Designing an antibody Fv against a helix-turn-helix regulator

A binder at this site has to cover exposed hydrophobic side chains while accommodating the charged and polar groups scattered among them, which are costly to bury without a partner. The site is a mostly helical surface on a helix-turn-helix transcriptional regulator from Enterobacteriaceae.

Target sequence: MDSYKIAYLLSRIHEIEPLVYSLSVSTDITFTEKIKKIIESDLSRNWKLMDLRDILHMSEVSIRKKLEKENNNFNALVLDIRMHHAAKMITSTEKHINSIAYDVGYTSTSYFIRNFKSYFGITPKQFSLKVKRNN

Starting Fv: VH: QVQLVQSGAEVKKPGASVKVSCKGSGYTSTFYAMHWVRQAPGQRLEWIGEIIIQVNLIRYNQKFKGRVTLTVDISASTAYMELSSLRSEDTAVYYCARMRLILFSDTIWGQGTLVTVSS VL: DVVMTQSPLSLPVTPGEPASISCRSSQSLLHSNGKTYLNWYLQKPGQSPQLLIYGASNRASGVPDRFSGSGSGTDFTLKISRVEAEDVGVYYCMQALERPLTFGQGTKVEIK

The predicted pose of the binder on its target:
């Protein structure tokens, strides 16, 4: 995640209520996209389904069912978001891998590395080398 | 639209190149990769490579040793696989497949493109 | 490369009877995240492959419940509880843990 996104998210903390309102009024975005935006607002947080329950004023069962209708689930979506933000941070910053792991919500760098490899098929270090060569 | 449409069959001479196209919506989806797989007559499926356009990651099976190039034209919603220095053993049906990155839990295949390399 | 070995390679079946296909990997497909990186595909005659099972045991959307997957580590099984005529084709296991992605030889299921 680049520094502009972090700074933007921090400057918008006081706007969480408008974000929730926007998600509840709009019919043009998917429920998955609404959840994605919420998770991205505090990426390093240890997100649980009950956090979404409290933010959205919806039962956990309702959240799970709405995600299932879109062929998704909460844990898969969190993993998707964390991995893609980690990849973008590797490309756009010079942060150490352990800092990136923490910034996307991992407490174990080794667990982050394994998940990154299973998700993208290469380690974060290998990914960094490839994208610098492709750039 | 979750349908992948590939270009038509091709007949090539050894030493030539072929470029197979795969058109479909969803290339800009952040959680999917486009994969290429081939199947020679009577043989098992063989993975060629993958491209994850959103993170600019391209991976190739080393068996092809730099003969394959994967690209995406986002504006045309089309992925391409180019295979150069063709040999008779490259005769196969070539598939594109859009796969969810997590466990490949959602996979959509193109209809396949027969490439025949005649000596 | 991870080697995937299927058995049997040919499986003649009688409609209404159960069928079972085995797949073995040369290394464990269990990841430290608790997930197993084994998928099953069916290629019906003249068609592209289609996903049946992902993560060893999860049915893909639209796949009938007569299909089930099981197994862990290196040994996996696809079962069809009651074979139907439309189930004919070649079944492949594929590992998704390591690159290159690798497939089994295929098991041809056909009606006796």
């Amino acid at each position: 995640m680049d520094s502009y996104k972090i700074a933007y998210l921090l400057s918008r903390i006081h706007e969480i209520e408008p974000l929730v309102y926007s998600l509840s009024v709009s019919t043009d975005i998917t429920f998955t996209e609404k959840i994605k935006k919420i998770i991205e607002s505090d990426l390093s947080r240890n997100w649980k389904l009950m956090d979404l329950r409290d933010i959205l004023h919806m039962s956990e069962v309702s959240i799970r069912k709405k995600l299932e209708k879109e062929n998704n689930n909460f844990n898969a979506l969190v993993l998707d978001i964390r991995m893609h933000h980690a990849a973008k941070m590797i490309t756009s910053t010079e942060k150490h891998i352990n800092s990136i792991a923490y910034d996307v919500g991992y407490t174990s760098t080794s667990y982050f590395i394994r998940n990154f490899k299973s998700y993208f098929g290469i380690t974060p270090k290998q990914f960094s080398l490839k994208v610098k060569r492709n750039n | 639209q979750v349908q992948l449409v590939q270009s038509g069959a091709e007949v090539k001479k050894p030493g030539a190149s072929v470029k197979v196209s795969c058109k479909g919506s969803g290339y800009t989806s952040t959680f999917y990769a486009m994969h290429w797989v081939r199947q020679a007559p009577g043989q098992r499926l063989e993975w060629i490579g993958e491209i994850i356009i959103q993170v600019n990651l391209i991976r190739y099976n080393q068996k092809f040793k730099g003969r394959v190039t994967l690209t995406v034209d986002i504006s045309a919603s089309t992925a391409y696989m180019e295979l150069s220095s063709l040999r008779s053993e490259d005769t196969a049906v070539y598939y594109c497949a859009r796969m969810r990155l997590i466990l490949f839990s959602d996979t959509i295949w193109g209809q396949g493109t027969l490439v025949t390399v005649s000596s | 490369d991870v080697v995937m070995t299927q058995s049997p390679l040919s499986l003649p079946v009688t409609p209404g009877e159960p069928a079972s296909i085995s797949c073995r990997s040369s290394q464990s497909l269990l990841h430290s995240n608790g997930k197993t990186y084994l998928n099953w595909y069916l290629q019906k005659p003249g068609q592209s492959p289609q996903l049946l099972i992902y993560g060893a045991s999860n049915r893909a959307s639209g796949v009938p419940d007569r299909f089930s997957g099981s197994g862990s580590g290196t040994d996996f099984t696809l079962k069809i509880s009651r074979v139907e005529a439309e189930d004919v084709g070649v079944y492949y296991c594929m590992q998704a843990l390591e690159r290159p992605l690798t497939f089994g030889q295929g098991t041809k299921v056909e009606i006796k």

Binder residues are marked VH or VL, and unmarked numbered residues belong to the target. Numbering is sequential along each chain and follows no antibody scheme. Each mutant is made from, and compared with, the best design so far, called the template. All structures and outcomes here are computed predictions, untested by experiment.

What does VH Leu57→Glu + VL Ser32→Asp do? The leucine, in CDR-H2, lies against Phe120, Ile122, Phe127 and Lys130, while the serine, in CDR-L1, grazes Arg114. The pair is predicted to be severely damaging. No reliable binding pose emerges. A carboxylate probably suits the hydrophobic patch poorly, though the effects of the two edits cannot be separated.

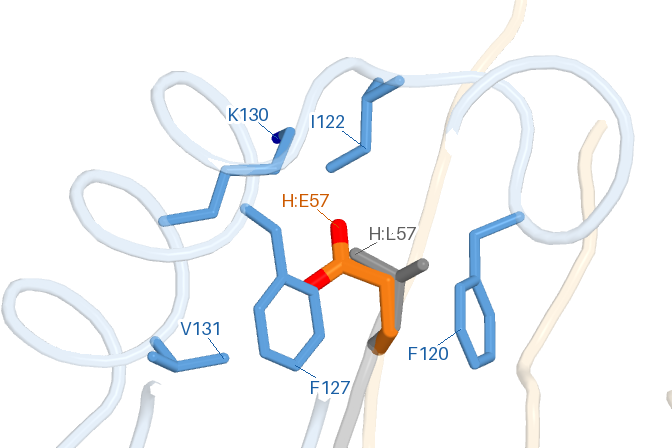
VH Leu57→Glu overlaid on the template's pose near Phe120, Ile122, Phe127 and Lys130, with the old side chain gray, the new one orange and target residues blue. The close-ups each come from a single predicted structure, whose polar contacts are dashed; the discussion ignores those that don't recur across predictions.

How does VH Phe31→Leu fare? This CDR-H1 ring touches Lys36, Leu77, Asp80, Ile81 and His84. Predicted binding is far weaker. The mutant cannot be placed with confidence, so there are no contacts to explain the loss, but hydrophobic character alone seems insufficient here.

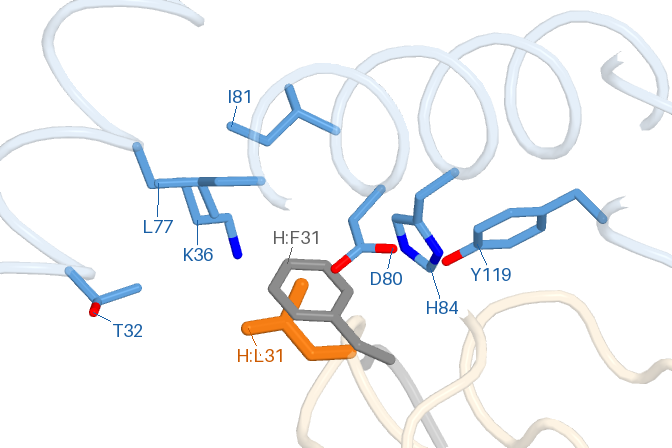
VH Phe31→Leu among Lys36, Leu77, Asp80, Ile81 and His84.

What follows from VH Val55→Ile? The valine, in CDR-H2, meets Ala87, Phe120 and Phe127. The edit is predicted to be tolerated, with no clear gain, and the template stays. Isoleucine keeps the same partners, while VH Leu57 loses touch with Phe127, so the extra carbon may merely redistribute the packing.

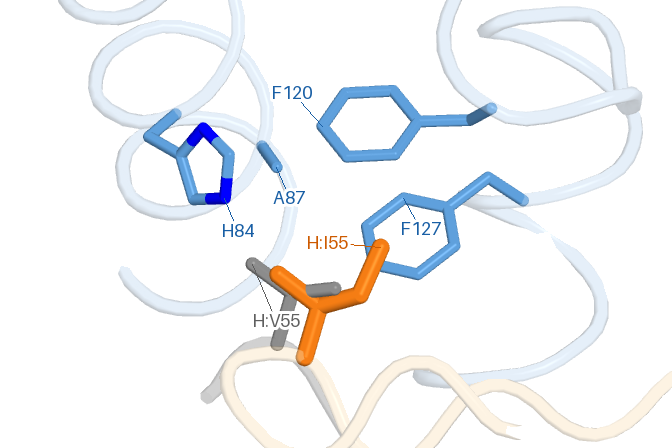
VH Val55→Ile beside Ala87, Phe120 and Phe127.

And VH Phe31→His + VH Val55→Leu together? The phenylalanine rests on Lys36 and the helix around Asp80, and the valine on Ala87, Phe120 and Phe127. This mutant has much weaker predicted binding. Its pose is uncertain, and the cause could be the more polar ring, the shifted branch point of leucine, or both.

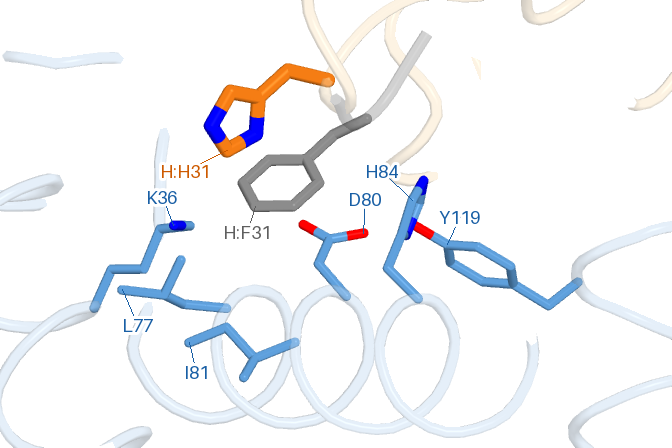
VH Phe31→His overlaid on the template's pose near Lys36, Asp80, Ile81 and His84.

What happens with VH Thr30→Lys + VH Leu57→Tyr? The CDR-H1 threonine only brushes His84, whereas the leucine covers the patch around Phe120 and Phe127. The combination is predicted to be highly damaging. No dependable complex is modelled. Tyrosine may be too bulky or polar for the patch, although the added lysine could also be responsible.

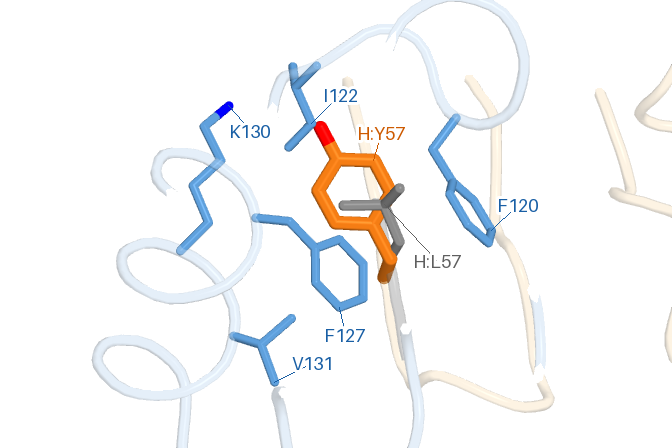
VH Leu57→Tyr with Phe120, Ile122, Phe127 and Lys130.

How about VH Thr30→Asn, which replaces that light contact with His84? Predicted binding is essentially unchanged, and the edit is not kept. Asparagine skims Glu33 instead, apparently trading one marginal contact for another.

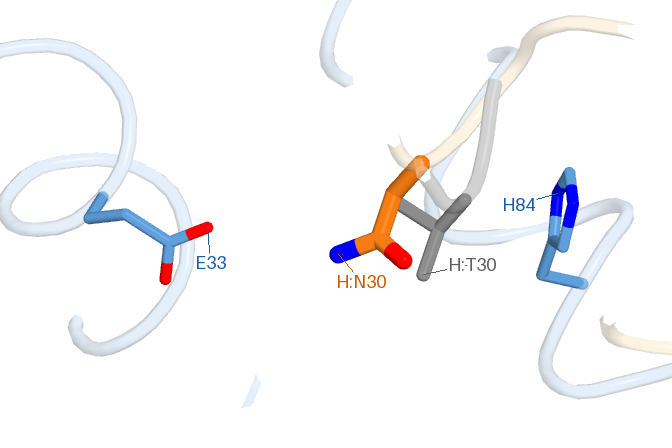
VH Thr30→Asn near Glu33 and His84.

What is the effect of VL Glu98→Trp? The CDR-L3 glutamate forms a salt bridge with Lys117. Predicted binding becomes far weaker. The Fv finds no convincing pose, plausibly because a large neutral ring both removes the charge pairing and demands more room.

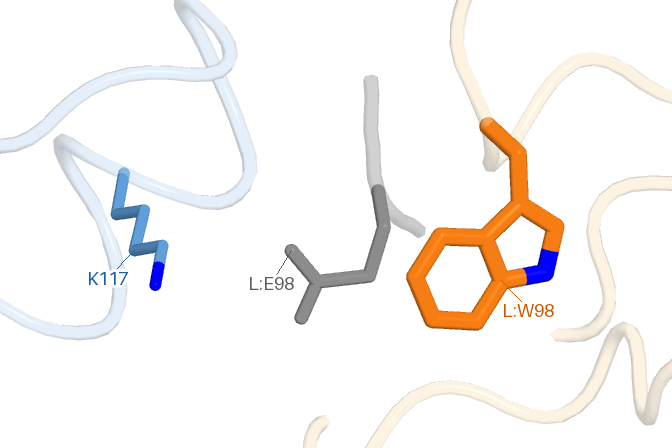
VL Glu98→Trp next to Lys117.

Where does VH Arg100→Ile lead? This CDR-H3 arginine makes a hydrogen bond to Asn72 and a salt bridge with Asp80. The edit is predicted to be very damaging. The mutant has no trustworthy placement, and a likely reason is that a short hydrocarbon offers nothing to the charge on Asp80.

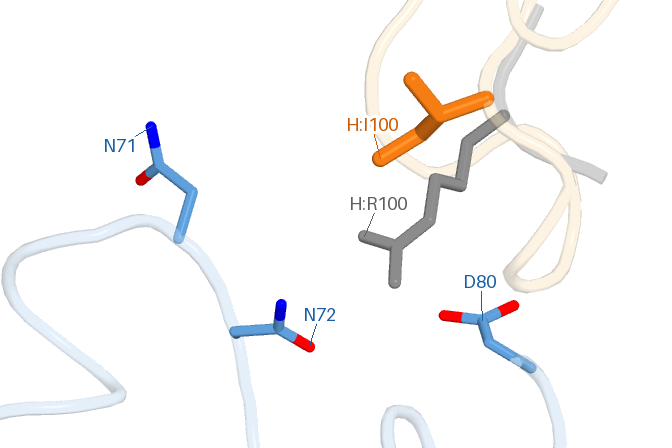
VH Arg100→Ile overlaid on the template's pose near Asn72 and Asp80.

What comes of VL His31→Gln? The CDR-L1 histidine hydrogen bonds to the backbone of Arg114 and leans on Arg114 and Ser118. Predicted binding is stronger, and this mutant becomes the template. Glutamine only just reaches Ser118, and VL Tyr37 loses its hydrogen bond to that serine. These sparser contacts do not explain the gain.

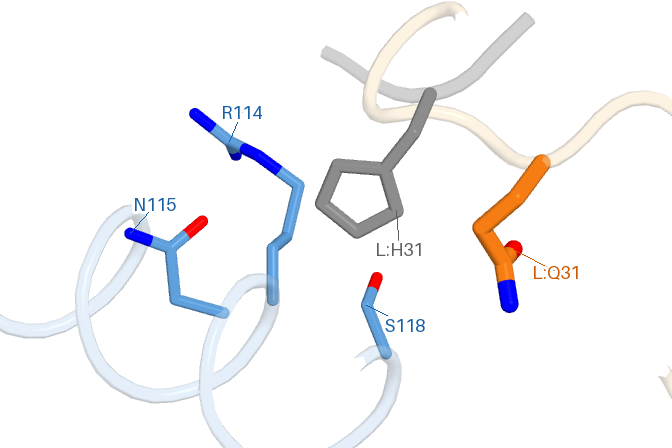
VL His31→Gln beside Arg114, Asn115 and Ser118.

How does the new template respond to VL Gln31→Phe + VL Tyr37→Phe? Both CDR-L1 residues make only glancing contact with Ser118. The pair is predicted to be advantageous, and both edits are carried forward. VL Phe31 lies across Arg114, Lys117 and Ser118, and VL Phe37 settles against Ser118. Arginine and lysine have long aliphatic stems on which a ring can rest, which may account for the gain, but neither edit can be credited alone.

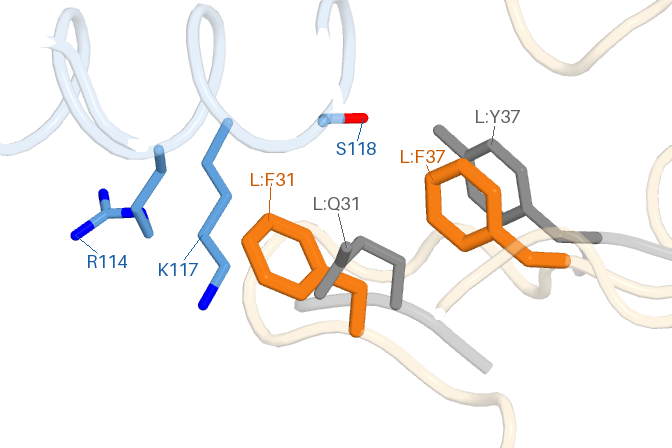
VL Gln31→Phe + VL Tyr37→Phe with Arg114, Lys117 and Ser118.

What about VH Phe31→Gly? It removes the ring that contacts Lys36, Leu77, Asp80, Ile81 and His84. The result is stronger predicted binding, so glycine joins the template. It makes faint contact with Asp80, His84 and Tyr119, while VH Thr30 now presses on His84 and VH Arg100 gives up its hydrogen bond to Asn72. Leucine was predicted to be very damaging here in an earlier template, so smaller is not simply better. Glycine may permit a backbone shape or close approach that the larger residues do not.

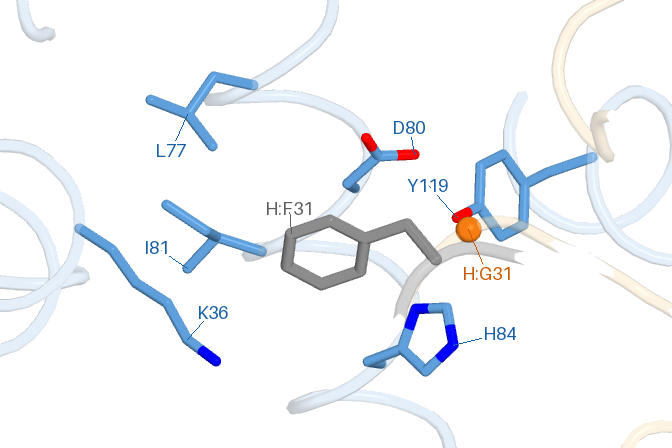
VH Phe31→Gly among Lys36, Asp80, His84 and Tyr119.

How does VL Phe37→Val compare? The ring sits against Ser118. The edit is predicted to be damaging, and phenylalanine stays. Valine holds no consistent contact with the target, presumably because it is too short to reach.

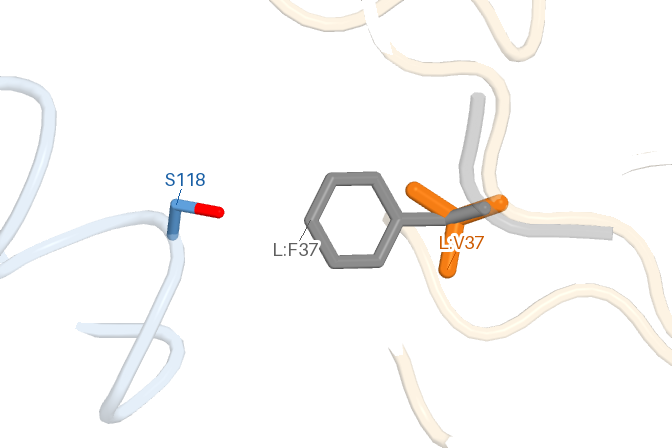
VL Phe37→Val near Ser118.

What does VH Arg100→Val do in this template, where the arginine pairs with Asp80? Predicted binding is much weaker. As with isoleucine, no reliable pose is found. The bond to Asn72 is already absent from the template, which points to the salt bridge as the more important loss.

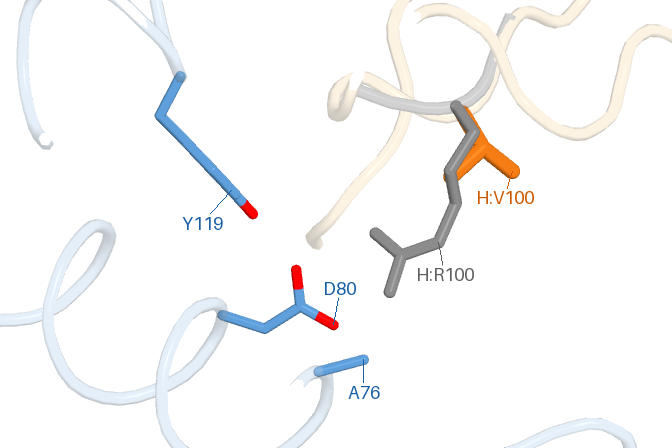
VH Arg100→Val overlaid on the template's pose near Ala76, Asp80 and Tyr119.

And VH Thr30→Ala, now that the threonine rests on Asp80 and His84? It is predicted to be tolerated, without benefit, so the template is unchanged. Alanine retains the His84 contact, suggesting that the rest of the threonine side chain adds little.

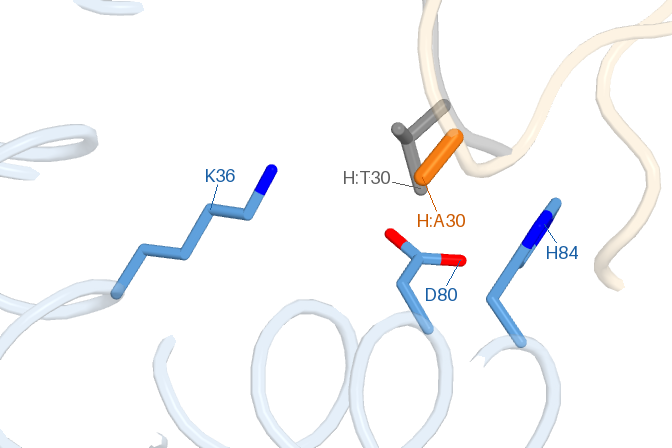
VH Thr30→Ala with Lys36, Asp80 and His84.

What results from VH Leu101→Pro + VL Phe31→Asp? The CDR-H3 leucine touches Tyr119, and the phenylalanine spans Arg114, Lys117 and Ser118. Predicted binding is weaker, and neither edit is kept. Proline still meets Tyr119, and aspartate hydrogen bonds to Ser118. VL Asn33 loses its own bond to that serine and leans on Arg114, while VH Arg59 loses its bond to the Gly121 backbone. New hydrogen bonds join VH Thr30 to Lys36 and VH Arg100 to Asn72. The lost aromatic packing may outweigh these additions, though proline could also strain its loop.

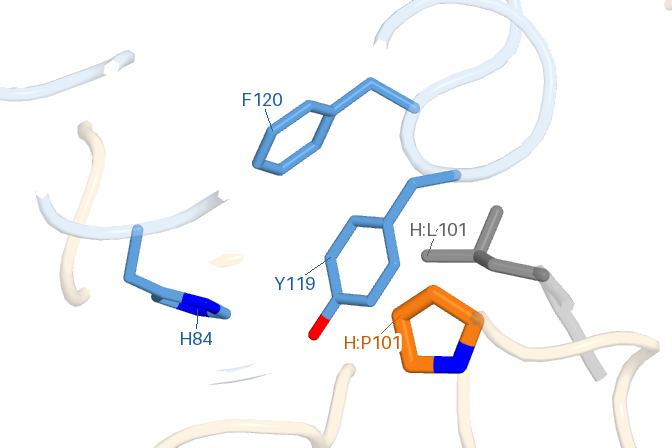
VH Leu101→Pro beside His84, Tyr119 and Phe120.

The best design overall carries VH Phe31→Gly + VL His31→Phe + VL Tyr37→Phe, and its predicted binding is far stronger than that of the starting Fv, with a confidently modelled interface.

Final Fv: VH: QVQLVQSGAEVKKPGASVKVSCKGSGYTSTGYAMHWVRQAPGQRLEWIGEIIIQVNLIRYNQKFKGRVTLTVDISASTAYMELSSLRSEDTAVYYCARMRLILFSDTIWGQGTLVTVSS VL: DVVMTQSPLSLPVTPGEPASISCRSSQSLLFSNGKTFLNWYLQKPGQSPQLLIYGASNRASGVPDRFSGSGSGTDFTLKISRVEAEDVGVYYCMQALERPLTFGQGTKVEIK

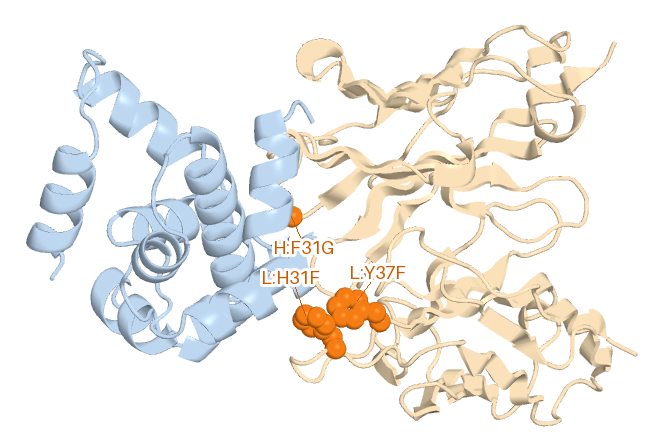
The whole final complex, with the target pale blue, the binder pale orange and the side chains that differ from the start as orange spheres.

Against this target, the predictions favor aliphatic side chains on the hydrophobic surfaces. VH Ile52, VH Val55 and VH Leu57 together cover Phe120 and Phe127, while VH Leu101 and VH Ile102 meet Tyr119. Polar contacts surround them, with VH Arg59 bonding to the backbone of Phe120 and Gly121, and VL Asn33 to Ser118. Most of these roles rest on modelled contacts or paired edits, whereas single edits support keeping VH Arg100 opposite Asp80 and keeping VL Glu98, although its starting salt bridge with Lys117 is not seen in the final interface.

The predictions also favor phenylalanine at VL positions 31 and 37, against the helix bearing Arg114 and Ser118, and glycine at VH position 31. There is some latitude at VH position 30, and isoleucine is tolerated at VH position 55. They disfavor short hydrophobic residues at VH position 100, tryptophan at VL position 98, leucine at VH position 31 and valine at VL position 37. With less certainty, since the edits came in pairs, they also argue against glutamate or tyrosine at VH position 57 and aspartate at VL position 31.